# Recognizing a helix and a strand: a nanobody against an acetyltransferase

A site where a helix lies beside a β-strand poses a mixed chemical problem. A binder must cover nonpolar side chains while replacing the hydrogen bonds that nearby polar groups would otherwise make with water. Here the site belonged to the ribosomal protein S18-alanine N-acetyltransferase of Fructobacillus, and the binder was a nanobody.

Target sequence: MKLRVAGPADADIIKQIAQAAFGKDNPLPDQVVDQQLAAGRTAFLLAADGQGFLSYSQVLDEIEIGDLAVLPEAQGQGIGSCLLKELLDKQPNSRFYLEVKEGNHRALALYQRLGFQAYRTRPHYYQDGQAAILMEKKA

Starting nanobody: QVQLQESGGGLVQAGGSLRLSCKASGITVSNYFMTWYRQAPGKERELVALILLEDNTATVDSVKGRFTISRDNVQNTVYLEMNNLKPEDTAVYYCNAYDVDTSDEYWGQGTQVTVSS

Predicted starting complex, target first:
């Protein structure tokens, strides 16, 4: 699988993936995608076929994973895992942080297999009332 | 058949302690994501504590330092140790088991915890 860092020209495909993957709960409406790409503080790692992306931000050796989205028709093919592994492999000495819905058990299992550990939960964090499970991977 | 049986609830004064147990049959707790939820009257059910594979645990901020989740694989039981209990901890507490491989999910019937001031 070919992966690349997205630029501003990739805004439309990112918006399409986000809308398809998240639907009504989409955390990346079009204006937010445009703002994040323009500001440059958030990086997007994009699957070259346009089937998924991973967003993250980095300050020194700390990386916060933002959103991981894969087109519904492409889910179950390891695209999310590949995007995550690419970032982890590029930054073996960094600490990683993320948040996942309590009911997203598949994501929880994926992150745990990749070395993340849960350390906190926050109640009623998401619009649907679900808690966030906060996970970290230490260097 | 799978069964989760909670026990250990009751009435306790503020500042007191209880230990909840979730005894499982039909599954092996070490192979499951195990979670304690609670539901106070008129409120939505909320996650309190979870234990993932290989005993990775987390708790909600409101009970951090007061509640500890653990499991005993010999007794096939998950515990919630609750210390320094407060009236706002009053709720029915539910045990939940989730199999990440099959997506099967099981719930207990709950145990009442009442903390008086």
């Amino acid at each position: 699988m070919k992966l690349r860092v997205a630029g501003p020209a990739d805004a439309d495909i990112i918006k399409q993936i986000a809308q398809a993957a998240f639907g009504k709960d989409n955390p990346l409406p079009d204006q937010v995608v445009d703002q994040q790409l323009a500001a440059g503080r958030t990086a997007f790692l994009l699957a070259a076929d346009g089937q998924g992306f991973l967003s993250y931000s980095q300050v020194l050796d700390e990386i916060e994973i933002g959103d991981l989205a894969v087109l519904p028709e492409a889910q179950g093919q390891g695209i999310g895992s590949c995007l995550l592994k690419e970032l982890l492999d590029k930054q073996p000495n960094s600490r990683f942080y993320l948040e996942v819905k309590e009911g997203n058990h598949r994501a929880l299992a994926l992150y745990q297999r990749l070395g993340f550990q849960a350390y906190r939960t926050r109640p009623h964090y998401y619009q649907d009332g679900q808690a966030a499970i906060l996970m970290e991977k230490k260097a | 058949q799978v069964q989760l049986q909670e026990s250990g609830g009751g009435l306790v004064q503020a500042g007191g302690s209880l230990r909840l147990s979730c005894k499982a049959s039909g599954i092996t707790v070490s192979n499951y994501f195990m979670t304690w939820y609670r539901q106070a009257p008129g409120k939505e059910r909320e996650l309190v504590a979870l234990i993932l594979l290989e005993d990775n645990t987390a708790t909600v901020d409101s009970v951090k330092g007061r509640f500890t989740i653990s499991r005993d694989n010999v007794q096939n039981t998950v515990y919630l140790e609750m210390n320094n209990l407060k009236p706002e901890d009053t709720a029915v507490y539910y045990c939940n088991a989730y199999d990440v491989d099959t997506s099967d999910e099981y719930w207990g019937q709950g145990t009442q915890v009442t903390v008086s001031s």

Residues are numbered sequentially along each chain, not by an antibody convention. All structures and outcomes were computed predictions, not laboratory measurements.

In the starting model, the binder's CDR1 and CDR3 loops met the target helix around His105, Leu108 and Ala109. CDR2 and neighbouring framework residues reached from target Gln112 along the strand spanning Gln117 to Arg122. In each round, a script changed the best design so far, called the parent.

## 1. Ser103Asp

Binder Ser103, in CDR3, only grazed target Arg106. Against the parent, the Ser103Asp variant tied on predicted affinity. The aspartate formed a salt bridge with Arg106, but at the rim of an interface such a pair may scarcely repay the cost of displacing water. The change was not kept.

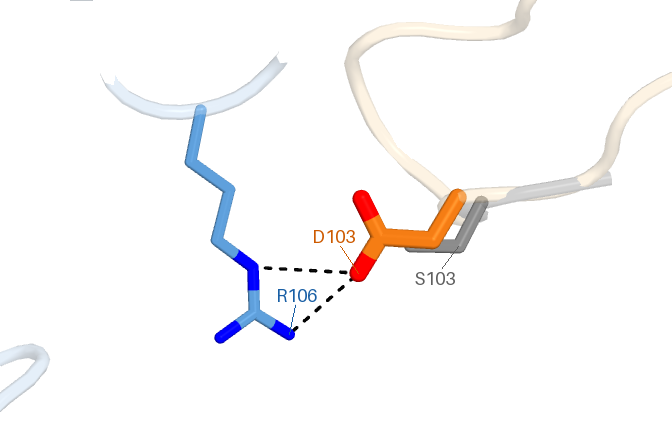
Ser103Asp beside target Arg106, with the old side chain gray, the new one orange and the target residue blue. In every panel, a dashed line is a polar contact in that particular model; a bond that most other predictions lack is treated as absent in the text.

## 2. Phe33Met/Tyr98Phe

Binder Phe33, in CDR1, lay against target Leu108 and Ala109, while Tyr98, in CDR3, rested on target His105. With Phe33Met/Tyr98Phe, engagement was predicted to be severely impaired. The binder could not be placed reliably, so its new contacts were unknown. Losing the ring at position 33, the hydroxyl at 98, or both could have been responsible. The parent stood.

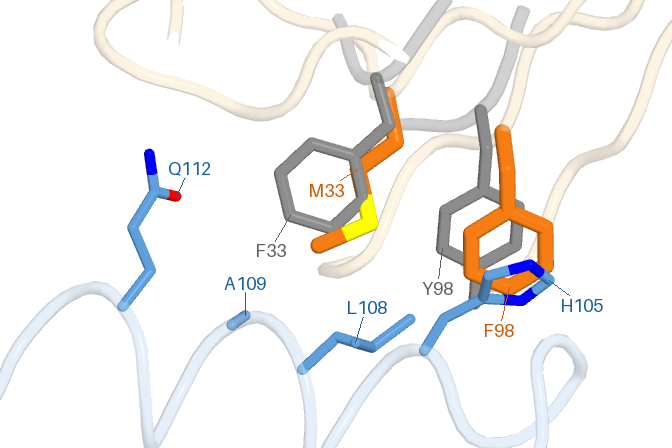
Phe33Met/Tyr98Phe with target His105, Leu108, Ala109 and Gln112.

## 3. Leu52Val

Binder Leu52, in CDR2, leaned against target Gln112. Relative to the parent, Leu52Val made the modelled interaction weaker, and it was discarded. No dependable arrangement of the complex emerged. Valine is shorter and branches nearer the backbone, so it may have filled the space beside the helix less well.

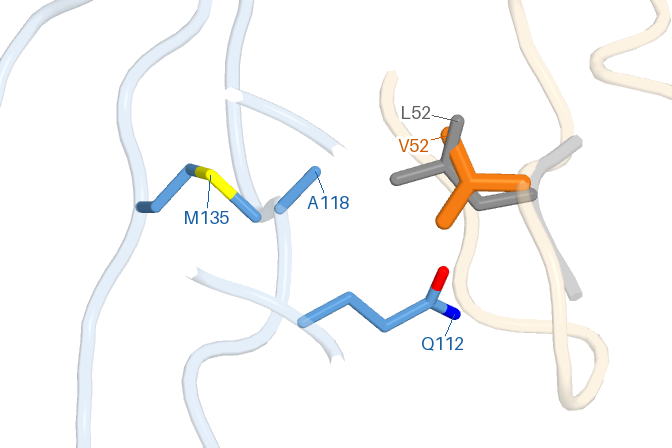
Leu52Val with target Gln112, Ala118 and Met135.

## 4. Leu52His/Thr59Ser

Binder Leu52 touched target Gln112, and further along CDR2 the backbone of Thr59 hydrogen-bonded to target Thr121. Where Leu52His/Thr59Ser was made, predicted affinity fell steeply, and the binding geometry became uncertain. A polar ring may have been a poor substitute for leucine, consistent with round 3 in suggesting a need for that particular shape, but the serine's share could not be separated. Neither change was kept.

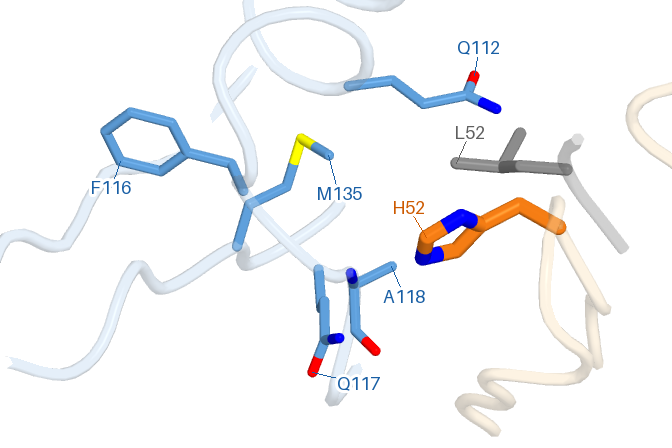
Leu52His with target Gln112, Phe116, Gln117, Ala118 and Met135.

## 5. Tyr98Asp

The aromatic side chain of binder Tyr98 lay against target His105. The Tyr98Asp variant lost heavily to the parent on computed affinity and was dropped. There was no trustworthy structure to inspect. Plausibly, aspartate removed a broad packing surface and introduced a charge that was costly to shield from water.

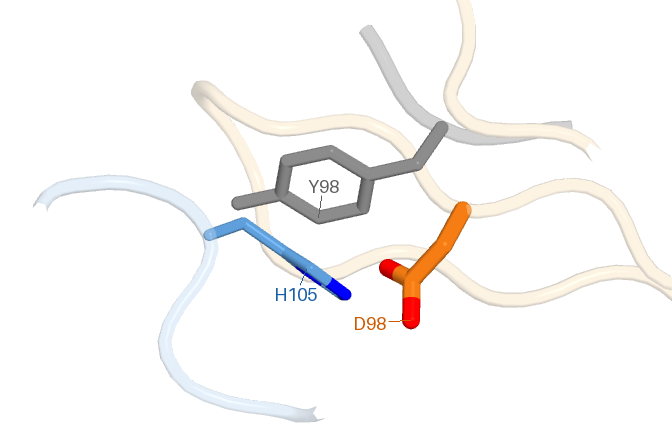
Tyr98Asp with target His105.

## 6. Asn31Thr/Thr57Lys

Binder Asn31, in CDR1, had no persistent contact with the target, and Thr57, in CDR2, only brushed target Ala118 and Tyr119. When the binder took on Asn31Thr/Thr57Lys, its predicted engagement was greatly enhanced, and this variant became the parent.

The new side chains touched the target no more than the old ones had. Binder Asn56, however, gave up its packing against target Ala118, settled against Gln112, and gained hydrogen bonds to Gln112 and the backbone of Phe116. An indirect adjustment of CDR2 may therefore have produced the gain, although neither change could be credited alone.

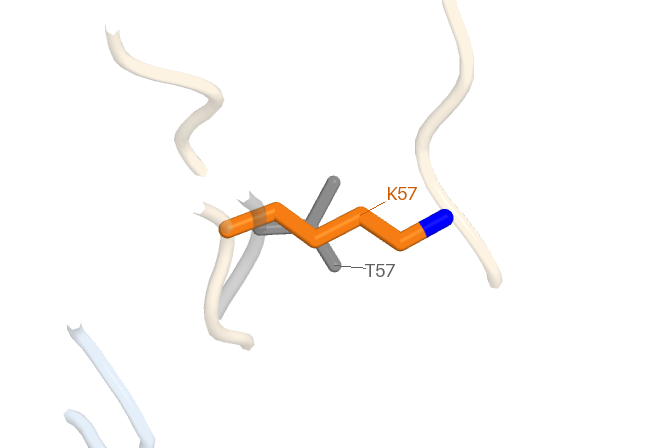
Thr57Lys, with no target residue near enough to be drawn.

## 7. Leu50Phe

Binder Leu50, in CDR2, made a nonpolar contact with target Ile133. Leu50Phe weakened the modelled interaction relative to the parent and was rejected. The ring reached both Ile133 and Ala118, but binder Ala58 lost contact with target Arg120, and the backbone of binder Thr59 lost its hydrogen bonds to target Thr121. The added bulk seemed to have levered CDR2 away from the strand.

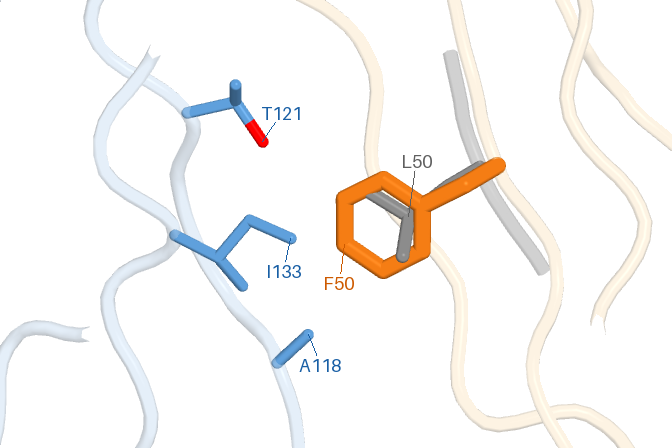
Leu50Phe with target Ala118, Thr121 and Ile133.

## 8. Ala58Asp

Binder Ala58, in CDR2, sat against target Ala118, Tyr119 and Arg120. With Ala58Asp, predicted affinity climbed, and the change was carried forward.

The aspartate stayed against Tyr119 and Arg120 and hydrogen-bonded to the backbone of Arg120 and Thr121, as well as to the Thr121 side chain. Main-chain pairing with Thr121 passed from binder Thr59 to Asp61, and packing against it passed from binder Leu47 to Val60. Binder Glu46 also gained a hydrogen bond to target His124. A carboxylate is a good acceptor for backbone NH and hydroxyl groups, which probably explained its advantage over a methyl group here.

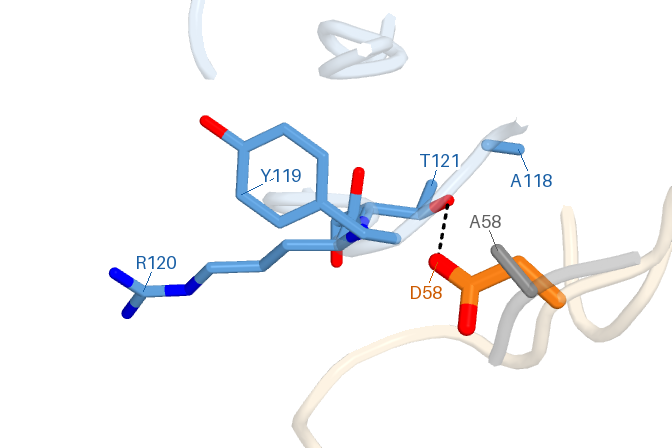
Ala58Asp with target Ala118, Tyr119, Arg120 and Thr121.

## 9. Asn56Ser

Binder Asn56, in CDR2, touched target Gln112 and Gln117 and hydrogen-bonded to Gln112 and the backbone of Phe116 and Ala118. Against the parent, the Asn56Ser variant lost on predicted affinity and was set aside. Serine retained only the Gln117 contact and the bond to Ala118. It was apparently too short to link helix and strand as the amide had.

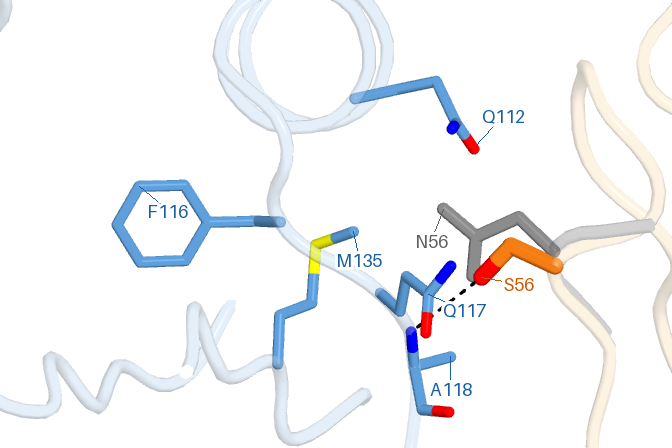
Asn56Ser with target Gln112, Phe116, Gln117, Ala118 and Met135.

## 10. Thr59Tyr

By this stage binder Thr59 made only glancing contact with target Thr121. With Thr59Tyr, engagement was expected to be greatly impaired, and the parent was retained. Tyrosine likewise hardly met Thr121, so the local contacts did not explain the result. Elsewhere, binder Asn56 lost its hold on target Gln112, and binder Asp61 its packing against target Arg120, suggesting that the large ring disturbed the surrounding segment.

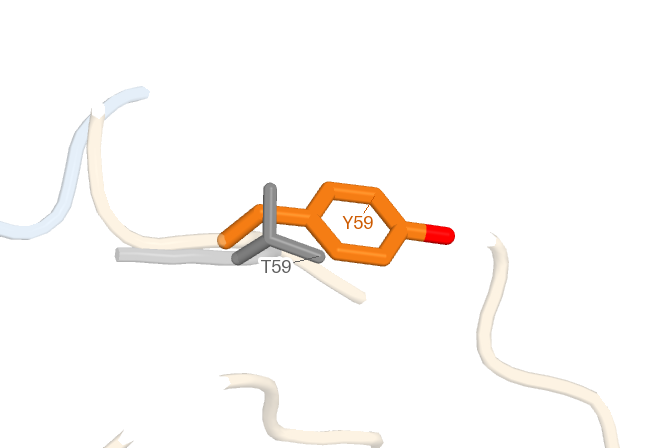
Thr59Tyr, with no target residue near enough to be drawn.

## 11. Phe33Val

Binder Phe33 covered Leu108 and Ala109 on the target helix. Phe33Val made the computed interaction far weaker than the parent's and was discarded. The complex could not be modelled with confidence, but valine was probably too small to cover this nonpolar patch. Unlike round 2, this round isolated the cost of replacing the phenylalanine.

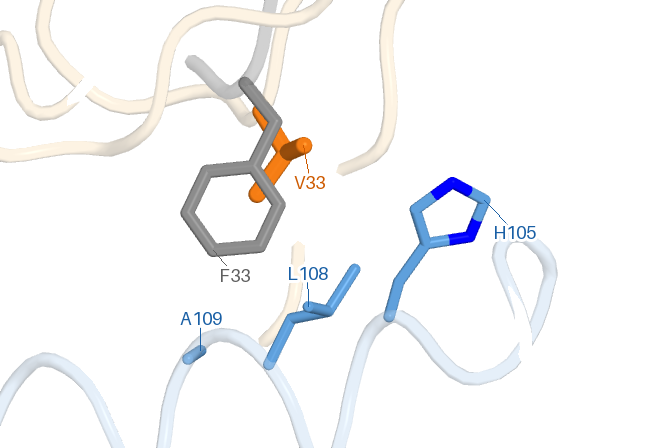
Phe33Val with target His105, Leu108 and Ala109.

## 12. Asn56Tyr

Binder Asn56 linked target Gln112 to the backbone of Phe116 and Ala118. Where Asn56Tyr was made, predicted affinity dropped sharply, so the parent stood.

The binder shifted on the target. Tyrosine lay along target Ala118, Tyr119 and Arg120 and hydrogen-bonded to Arg120 and Thr121, while binder Phe33 gained contact with target Gln112. Binder Asp58 lost its packing and hydrogen bond with Arg120, along with its bond to the Thr121 side chain. The tyrosine thus seemed to have abandoned the asparagine's partners and competed for those of the aspartate.

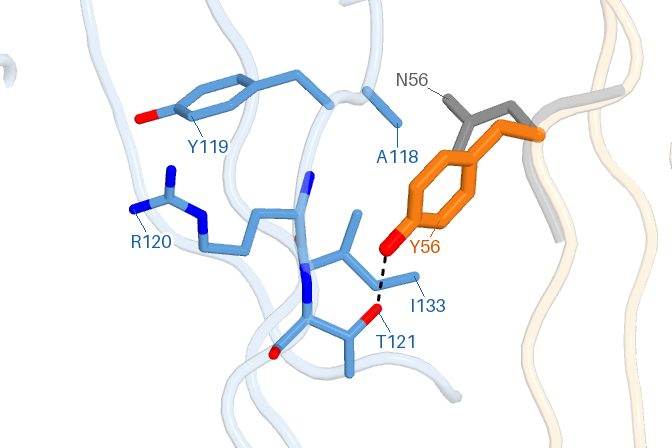
Asn56Tyr, with the old binder laid onto the new pose, beside target Ala118, Tyr119, Arg120, Thr121 and Ile133.

## 13. Val100Ile

Binder Val100, in CDR3, rested on target Ala109. The Val100Ile variant was about level with the parent on predicted affinity and was not adopted. Isoleucine made the same contact, and its extra carbon apparently found nothing useful to cover.

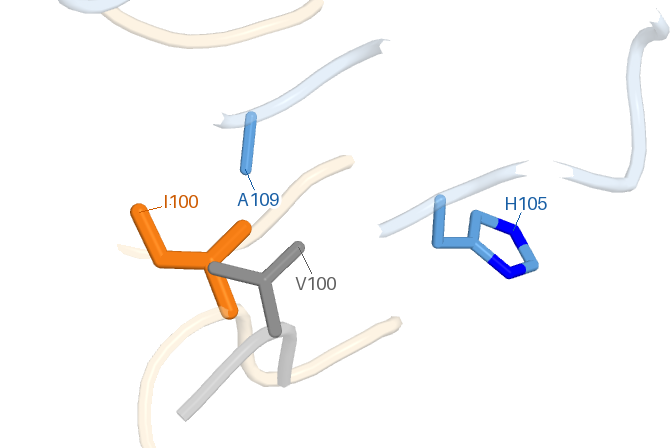
Val100Ile with target His105 and Ala109.

## 14. Tyr98Asn

Binder Tyr98 still lay against target His105. When the binder took on Tyr98Asn, its modelled engagement was impaired, and the change was rejected. Asparagine kept contact with His105, which binder Phe33 now also touched. Further away, binder Glu46 lost its bond to target His124, and binder Asp61 lost its packing against target Arg120 and its backbone pairing with Thr121. Together with round 5, this suggested that a small polar residue could not seat the binder as the ring did.

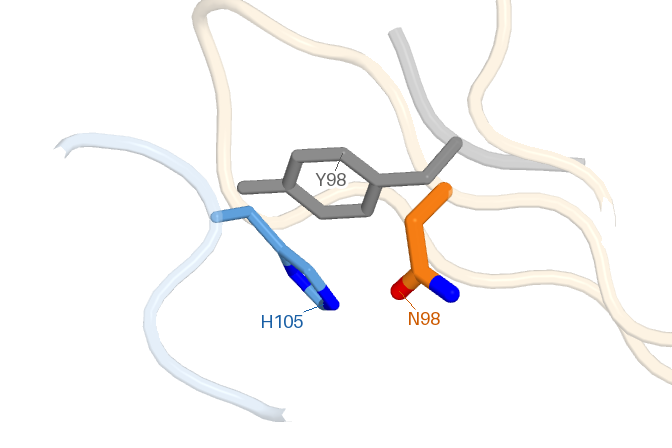
Tyr98Asn with target His105.

## 15. Asp55Lys

Binder Asp55, in CDR2, scarcely reached target Gln117. Asp55Lys made the predicted interaction neither appreciably stronger nor weaker than the parent's. Lysine found no lasting partner, and the tolerance of a reversed charge suggested a position facing mostly solvent. The parent was kept.

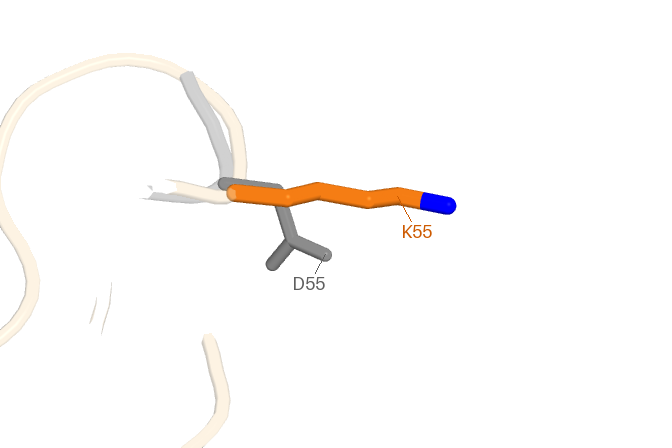
Asp55Lys, with no target residue near enough to be drawn.

## The resulting design and the preferences of the site

The best design came from round 8 and carried Asn31Thr/Thr57Lys/Ala58Asp. Its interface was modelled with confidence, and its predicted binding was far better than that of the starting nanobody.

Final sequence: QVQLQESGGGLVQAGGSLRLSCKASGITVSTYFMTWYRQAPGKERELVALILLEDNKDTVDSVKGRFTISRDNVQNTVYLEMNNLKPEDTAVYYCNAYDVDTSDEYWGQGTQVTVSS

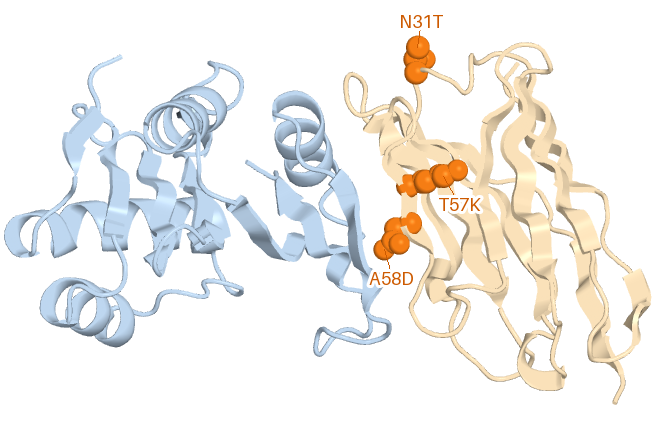
The whole final complex, with the target pale blue, the binder pale orange and the side chains that differ from the start as orange spheres.

Against the target helix, the predictions favored aromatic cover, with binder Phe33 over target Leu108 and Ala109 and binder Tyr98 against target His105. Along the strand they favored compact hydrogen-bonding groups: an amide at binder position 56 to join target Gln112 to the nearby backbone, and a carboxylate at binder position 58 to engage target Arg120 and Thr121. Leucine was preferred at binder position 50 and, in the starting design, at 52. Binder Thr31 and Lys57 were favored as a pair, apparently indirectly. Framework contacts, including binder Tyr37 with target Glu102 and the salt bridge from binder Asp61 to target Arg120, completed the interface, though those residues were never varied.

The predictions disfavored small replacements for the binder's aromatic residues at 33 and 98, a shorter side chain at 52 or 56, and bulky rings at 50, 56 or 59. The changes at 55, 100 and 103 offered no clear advantage, even with a new salt bridge. Overall, they favored a binder that kept the helix covered and satisfied the strand's backbone without crowding it.